Researcher: The target is a HigA family addiction module antidote protein from Rhizobium rosettiformans, and the binder is a 90-residue minibinder.

Target sequence: MSDFPPVHPGEVLIGDFLKPLGLSQKVLAKALCISQTHISDVVNGRRAISAETALRLSRYFGTTAEFWIGMQATYELELARDHYQHIIDAEVKPCIA

Starting binder sequence: SEKYDGLNLLEFVIAVLEEVSDKEALKSEIRRYVRKKGLSPMEIKVLLRLMIQRARQQIELDRERAESPAESRAQLEAIRELRAEYEAMQ

Co-folded model of the target and the binder:
């Protein structure tokens, strides 16, 4: 259902991790050993959290990698459902009832 | 309930709030999920914040649709009570 905006993992990264811990994106990028541009792109929704980035985040913050990957996957599915579901329902027939 | 065991955190938020409106039942399902997944303190904070956010969004939709927000308000109260409980354990 599209009544609610999808939750983006970059929003979670800023609002629930960086801001409460007083960490800048620059400090995070350095700590994770990835570029500041990479972090900025993730945070702003221009880049998906890859498996490697999820592992780096999990190591640094003490989460699982699945925490980040799951949020990314759910975000992408919610967006895709909102944009494509009616088109897919119209043009793709189920193989099995 | 075992039905939530395979869900990631966001899937759990969506499913449990659609299906469980009783305060004590909701708290029980959340505690079970936290235990089963072994969520860290930071992950628990995210879970509960996202649940609060979703419950508040539903209350606003209920208002826009002239529907009773009573179930969503009960959920919100339960989640806030549980958040306070976890914060006290820290």
């Amino acid at each position: 259902m599209s009544d609610f905006p999808p939750v983006h993992p970059g929003e979670v990264l800023i609002g629930d991790f960086l801001k409460p811990l007083g960490l800048s994106q620059k400090v995070l990028a350095k700590a994770l050993c990835i570029s500041q541009t990479h972090i900025s792109d993730v945070v702003n929704g221009r880049r998906a959290i890859s498996a490697e980035t999820a592992l780096r985040l999990s190591r640094y913050f003490g989460t699982t990698a699945e925490f980040w990957i799951g949020m990314q996957a759910t975000y992408e599915l919610e967006l895709a459902r909102d944009h494509y579901q009616h088109i897919i329902d119209a043009e793709v027939k189920p193989c099995i009832a | 309930s075992e039905k939530y065991d395979g869900l990631n955190l966001l899937e759990f938020v969506i499913a449990v709030l659609e299906e469980v409106s009783d305060k004590e039942a909701l708290k029980s399902e959340i505690r079970r999920y936290v235990r089963k997944k072994g969520l860290s303190p930071m992950e628990i904070k995210v879970l509960l914040r996202l649940m609060i956010q979703r419950a508040r969004q539903q209350i606003e939709l209920d208002r826009e649709r002239a529907e009773s927000p009573a179930e969503s308000r009960a959920q919100l109260e339960a989640i806030r009570e549980l958040r306070a409980e976890y914060e006290a354990m820290q």

How does the starting design sit?

Modeller: All structures and binding effects here are predicted, not measured. The binder's third helix supplies most of the interface. At one end, its Met42, Glu43 and Val46 meet the target around Phe17 and Phe67. Midway, its Arg49 forms a salt bridge with target Asp16. At the other end, its Arg54, Gln57, Gln58 and Leu61 gather around target Phe4, while its Arg65 pairs with target Asp3. Binder Asn8, Leu9 and Leu10, at the start of the first helix, add a patch around target Gly70 and Thr74.

Researcher: What does M42H+E43K do?

Modeller: It is predicted to weaken binding greatly. In the parent sequence, Met42 touches target Phe17, while Glu43 lies against target Thr63 and Phe67 and hydrogen-bonds to the Thr64 backbone. The variant cannot be placed reliably. Lysine cannot accept a hydrogen bond as glutamate does, but the more polar histidine may also contribute.

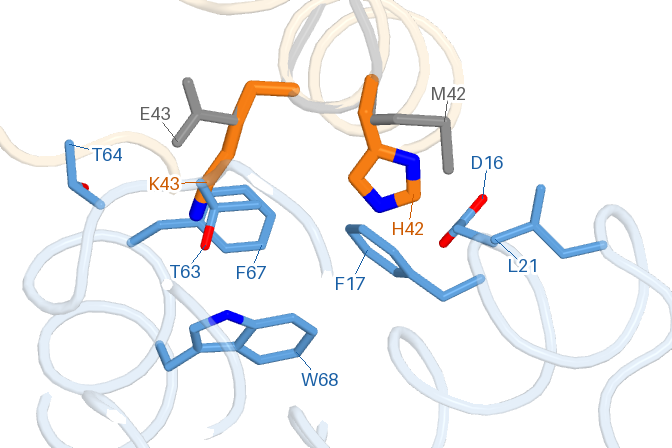
M42H+E43K laid onto the earlier pose, with old side chains gray, new ones orange, and target residues including Phe17, Thr64 and Phe67 blue. The close-ups each come from a single predicted structure, whose polar contacts are dashed; the text goes by what most predictions agree on, which may be fewer bonds.

Researcher: And L9I+L10N, in the first helix?

Modeller: That design comes out far behind in the prediction. Ile9 still meets target Phe67, but Asn10 keeps only Thr74, losing leucine's contacts with target Val7 and Met71. A short amide probably suits this greasy patch poorly.

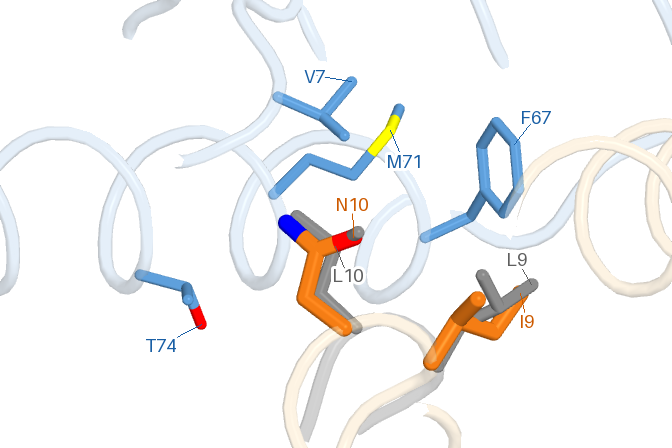
L9I+L10N beside target Val7, Phe67, Met71 and Thr74.

Researcher: How does L10Y+L61R fare?

Modeller: It is predicted to weaken binding. Tyr10 hydrogen-bonds to the target's Val7 backbone but loses Met71. Arg61 keeps leucine's contacts and adds a salt bridge and backbone hydrogen bond to target Asp3, and binder Ile14 gains target Glu78. These gains don't explain the result, though the tyrosine ring may fit awkwardly.

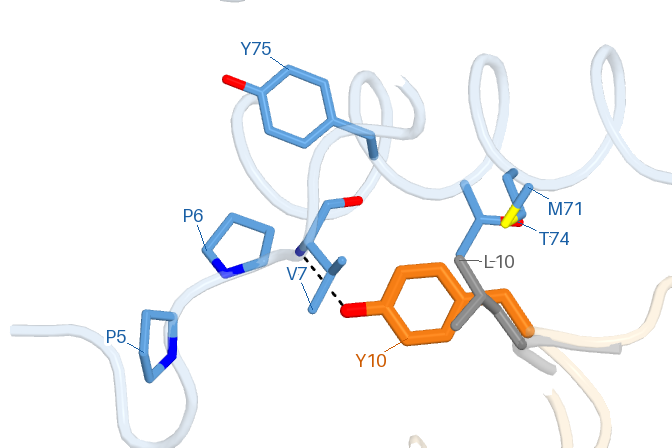
L10Y near target Val7, Met71 and Thr74.

Researcher: What about R49T+Q53D, midway along the third helix?

Modeller: It falls far behind in the prediction, with no dependable placement on the target. Threonine cannot reproduce Arg49's salt bridge to target Asp16. Gln53 only grazes target Val7, but aspartate there brings negative charge toward an acidic stretch of the target. Either change could be responsible.

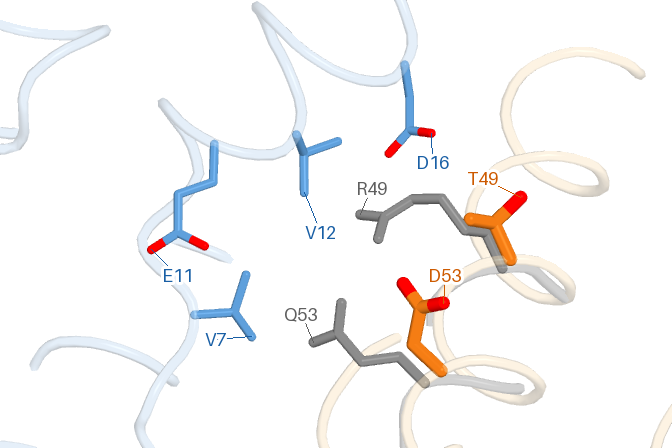
R49T+Q53D with target Val7, Glu11, Val12 and Asp16.

Researcher: What happens with L10I+Q58M?

Modeller: The pair is predicted to strengthen binding and becomes the parent sequence. The partners stay the same: target Val7, Met71 and Thr74 for Ile10, and target Phe4 for Met58. Methionine may cover that aromatic ring better than a polar glutamine, or isoleucine may fit more snugly.

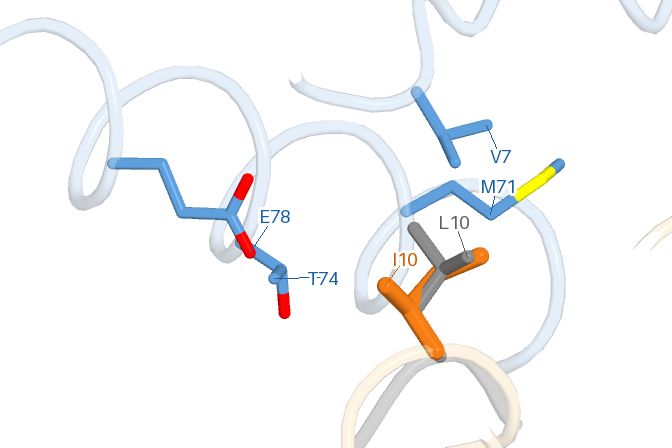
L10I among target Val7, Met71, Thr74 and Glu78.

Researcher: And V46I+L61F?

Modeller: The prediction puts it well behind. Ile46 keeps target Asp16, Phe17 and Phe67 but loses Val12, while Phe61 retains leucine's partners. Binder Glu43 also loses target Phe67, and binder Arg65 its salt bridge to Asp3. The added bulk may push the helix out of position.

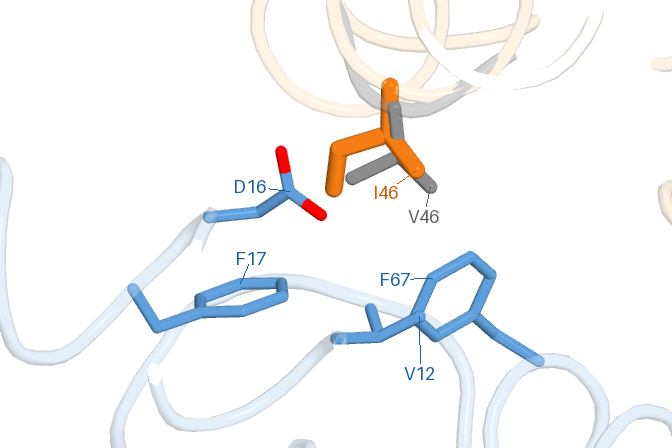
V46I among target Val12, Asp16, Phe17 and Phe67.

Researcher: How does E11L+R54V compare?

Modeller: It comes out behind in the prediction. Binder position 11 only brushes target Thr74 either way, and Val54 still touches target Phe4, so the contacts give no clear reason. Arginine's long chain may cover the ring better, and valine is less comfortable in a helix.

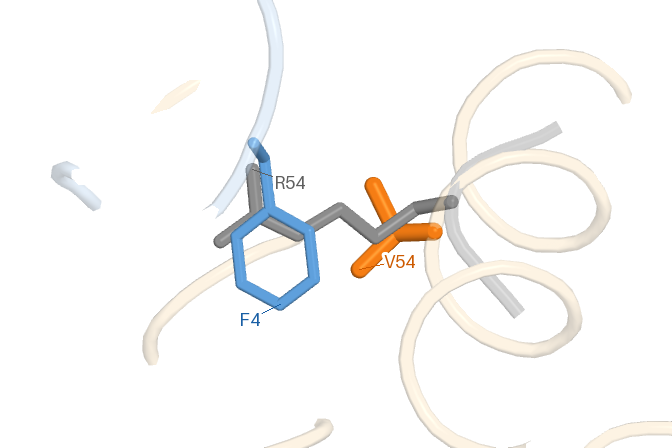
R54V beside target Phe4.

Researcher: What does N8K+E11A+M58E give?

Modeller: This design is predicted to weaken binding sharply. Lys8 still rests against target Gly70 but lacks asparagine's hydrogen bonds to the Gly70 backbone and Thr74. Ala11 stays marginal. Glu58 still meets target Phe4, though it brings negative charge near target Asp3. Both the lost bonds and that charge are plausible costs.

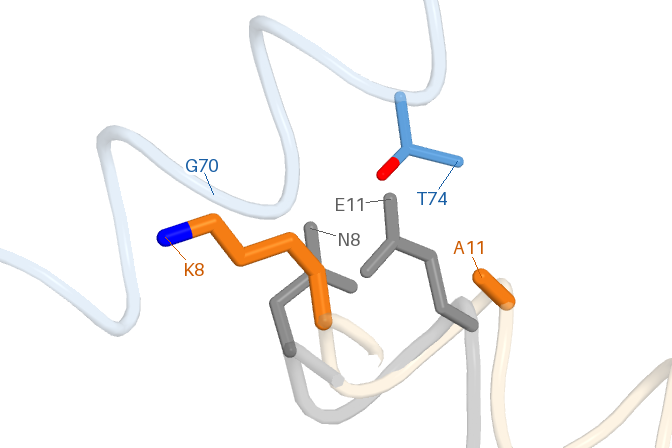
N8K+E11A near target Gly70 and Thr74.

Researcher: And K23T+L61R?

Modeller: It comes out about level in the prediction, so the parent sequence stays. Binder position 23, in the second helix, has no lasting contact before or after. Arg61 keeps target Asp3 and Phe4 and adds a salt bridge to Asp3, without evident benefit. Exposed salt bridges often yield little because water competes for both charges.

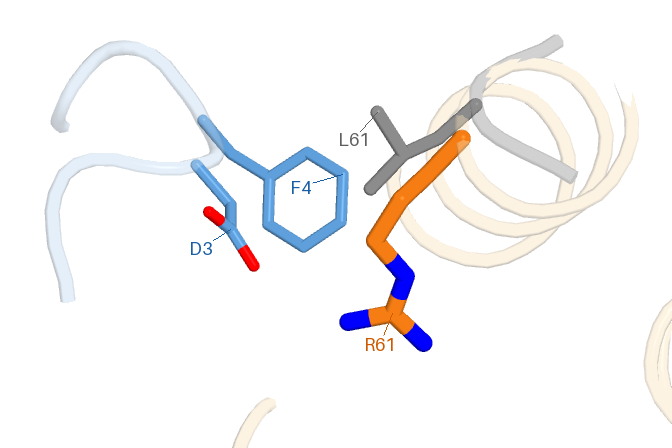
L61R beside target Asp3 and Phe4.

Researcher: What about R54S+R65Q?

Modeller: Binding is predicted to weaken. Ser54 still touches target Phe4, but Gln65 gives up the salt bridge to target Asp3. Binder Met58 and Leu61 lose their contacts there too, which suggests that one or both arginines hold this target loop against the helix.

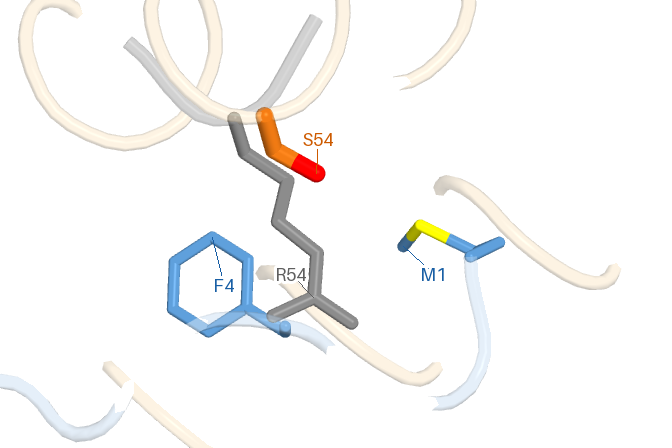
R54S with target Met1 and Phe4.

Researcher: How does I10W+I14H do?

Modeller: It lands far behind in the prediction. Trp10 keeps target Val7, Met71 and Thr74, while His14 loses isoleucine's faint touch on target Glu78. Farther off, binder Arg54 and Met58 lose target Phe4, and binder Arg65 no longer pairs with Asp3. The large indole may displace the target's N-terminal loop.

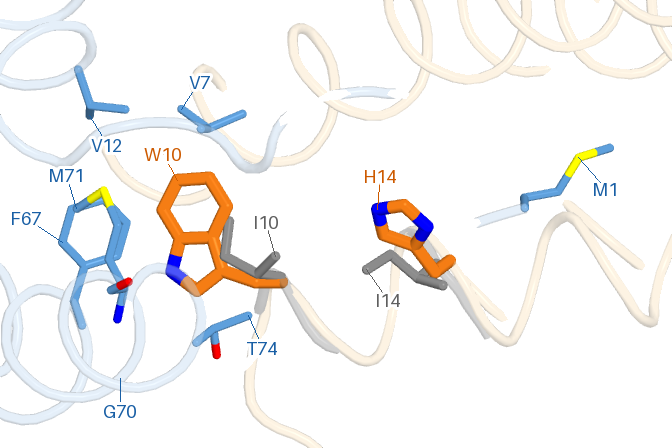
I10W+I14H with target residues including Val7, Met71 and Thr74.

Researcher: And I10M+L61R?

Modeller: This design comes out ahead in the prediction and is the new parent sequence. Met10 keeps only target Thr74, binder Leu50 gains target Val12, and Arg61 again pairs with target Asp3. Since L61R comes out level alongside K23T, methionine may be the useful change, perhaps letting neighbours settle, although its own contacts don't show why.

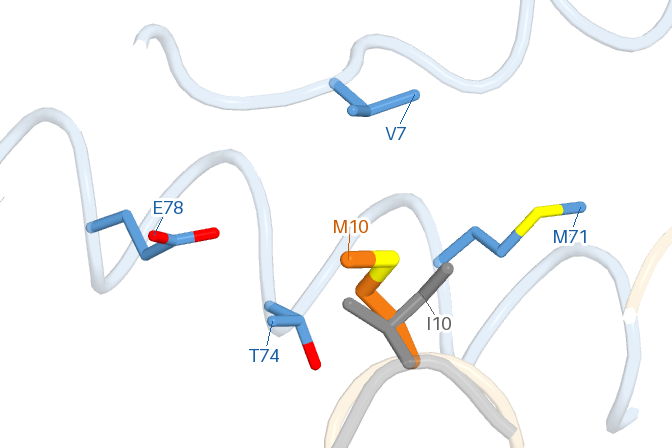
I10M near target Val7, Met71, Thr74 and Glu78.

Researcher: What does E43K+L50I do?

Modeller: It is predicted to weaken binding severely, and its position on the target is uncertain. The changes replace Glu43, which bonds to the target's Thr64 backbone, and Leu50, which touches target Val12. Both designs containing E43K lose a reliable placement, which points toward the charge reversal, though neither tests it alone.

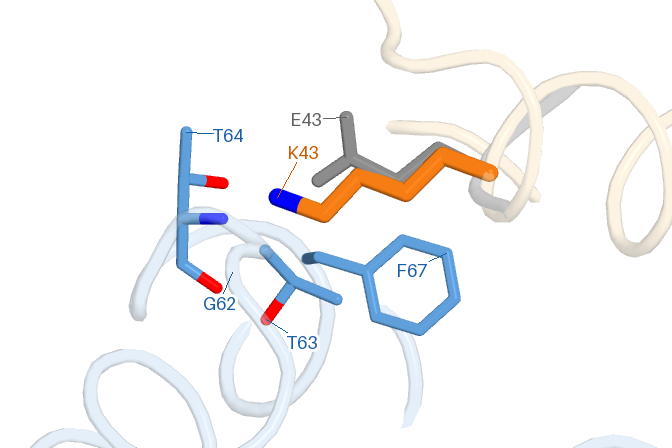
E43K laid onto the earlier pose beside target Gly62, Thr63, Thr64 and Phe67.

Researcher: And S40T+E43Q?

Modeller: It comes out behind in the prediction. Thr40, in the loop before the third helix, skims target Gly62 as serine does. Gln43 keeps target Thr63 and Phe67 but loses the Thr64 backbone hydrogen bond. That site begins a target helix, where exposed backbone NH groups would favor a carboxylate.

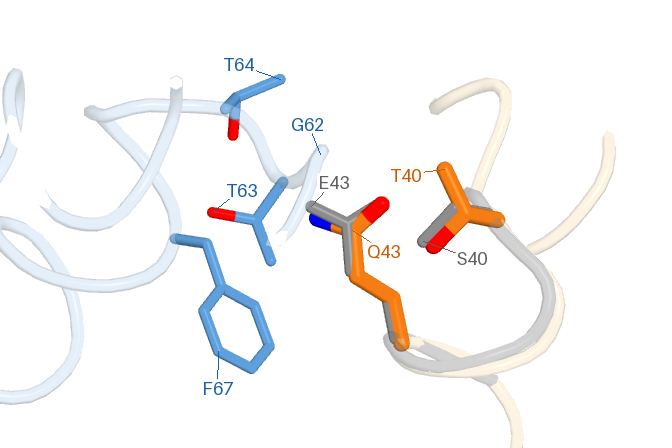
S40T+E43Q beside target Gly62, Thr63, Thr64 and Phe67.

Researcher: What happens with K37N+S40I+E87D?

Modeller: These changes are predicted to strengthen binding, and all enter the parent sequence. Ile40 settles against target Gly62 and Thr63, where serine hardly reaches, and binder Met42 gains target Leu21. Binder positions 37 and 87 stay off the interface, so the added nonpolar contact is the likeliest explanation, though it is not isolated.

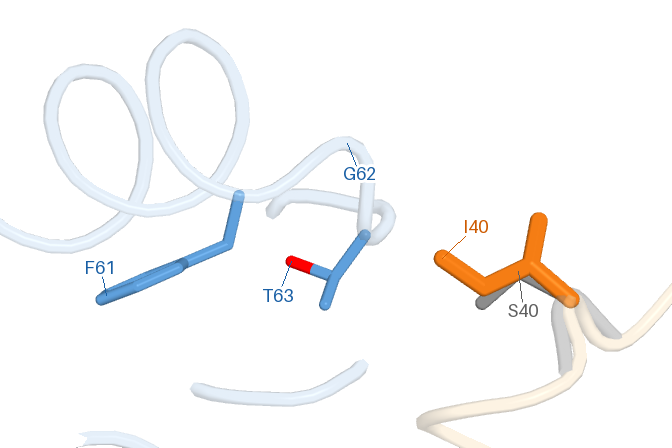
S40I beside target Phe61, Gly62 and Thr63.

Researcher: How about R54V+R61V?

Modeller: The pair trails far behind in the prediction. Val54 still touches target Phe4, but Val61 loses Phe4 and the salt bridge, scarcely reaching target Asp3. Binder Leu50 gains target Val7. Valine is probably too short at position 61, and R54V also appears in an earlier losing design.

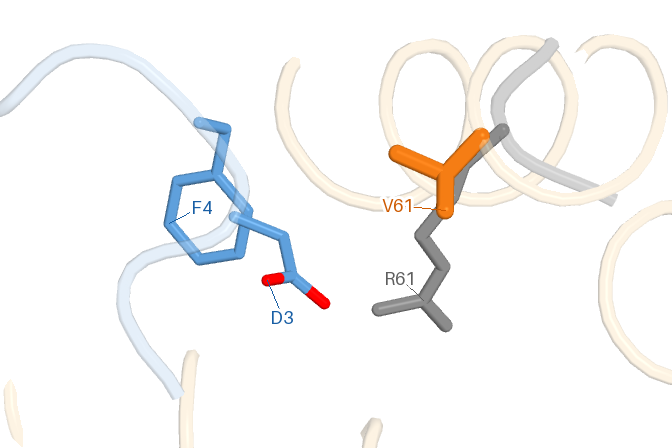
R61V near target Asp3 and Phe4.

Researcher: And N8T+M58F?

Modeller: Binding is predicted to weaken considerably. Thr8 stays against target Gly70 but, like lysine, loses the hydrogen bonds to Gly70 and Thr74. Phe58 keeps target Phe4, while binder Met42 loses target Leu21 and binder Leu50 gains Val7. Asparagine's amide seems hard to replace, though the bulkier Phe58 could share the cost.

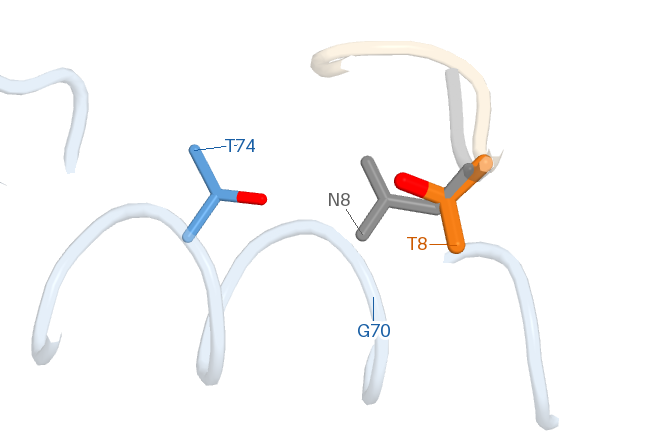
N8T beside target Gly70 and Thr74.

Researcher: What does R54E+M58Q+R61Q do?

Modeller: It comes out a long way behind in the prediction. Glu54 and Gln58 lose target Phe4, and Gln61 keeps that ring but loses target Asp3. Binder Val46 also loses target Phe17, while Leu50 gains Val7. With less positive charge and less nonpolar surface, this end probably holds the acidic, aromatic loop poorly.

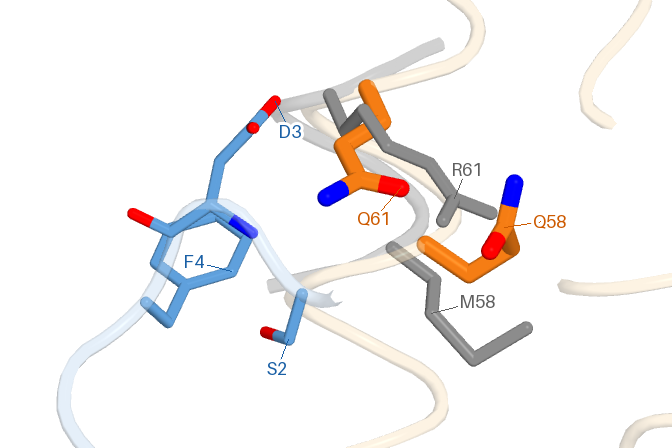
M58Q+R61Q near target Ser2, Asp3 and Phe4.

Researcher: And L9W+G38R+I40S?

Modeller: It is predicted to weaken binding substantially. Trp9 keeps target Phe67, adds a hydrogen bond to its backbone and reaches Met71, while binder Met10 and Leu50 gain target Val7. However, Ser40 gives up isoleucine's fit against target Gly62 and Thr63, and binder Val46 loses Val12. Arg38 makes no lasting contact, but replacing glycine could strain the binder's loop.

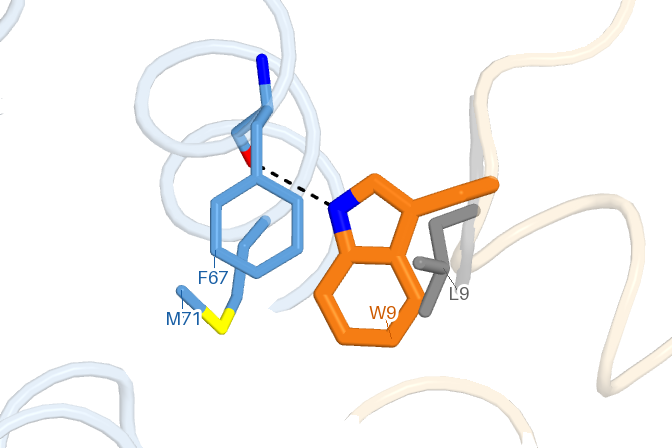
L9W beside target Phe67 and Met71.

Researcher: Which design is best overall?

Modeller: The one carrying L10M+K37N+S40I+Q58M+L61R+E87D. It comes out far ahead of the start in the prediction, with a confidently modelled interface.

Final binder sequence: SEKYDGLNLMEFVIAVLEEVSDKEALKSEIRRYVRKNGLIPMEIKVLLRLMIQRARQMIERDRERAESPAESRAQLEAIRELRAEYDAMQ

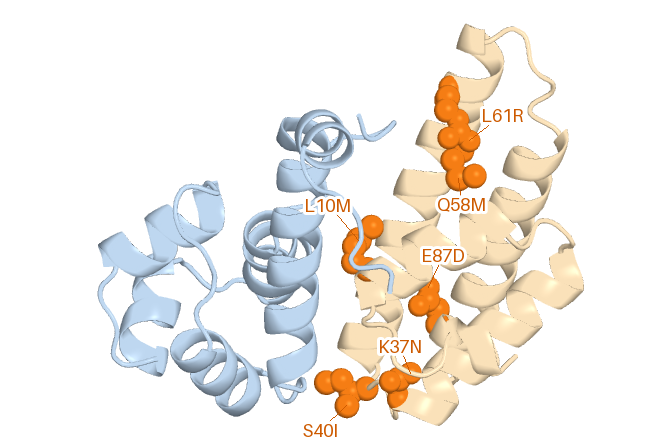
The final complex, with the target pale blue, the binder pale orange and side chains that differ from the start as orange spheres.

Researcher: So what does this target want from a binder?

Modeller: Changes come in groups, so individual preferences are inferred. The predictions favor keeping the binder's polar anchors: Asn8 for target Gly70 and Thr74, Glu43 for the Thr64 backbone, and Arg49 for Asp16. Around these they favor moderate nonpolar side chains: Leu9 against target Phe67, methionine or isoleucine at 10 near Thr74, Ile40 over Gly62 and Thr63, Met42 against Phe17 and Leu21, and a compact Val46 with Leu50 by Val12. The target's Asp3 and Phe4 appear best served by long side chains, namely binder Arg54, Gln57, Met58, Arg65 and either arginine or leucine at 61.

The predictions argue against lysine at binder position 43, aromatic rings or a short amide at 10, extra bulk at 46, and short or acidic side chains facing the target's N-terminal loop. Added contacts seem to help only when the rest of the interface stays in place.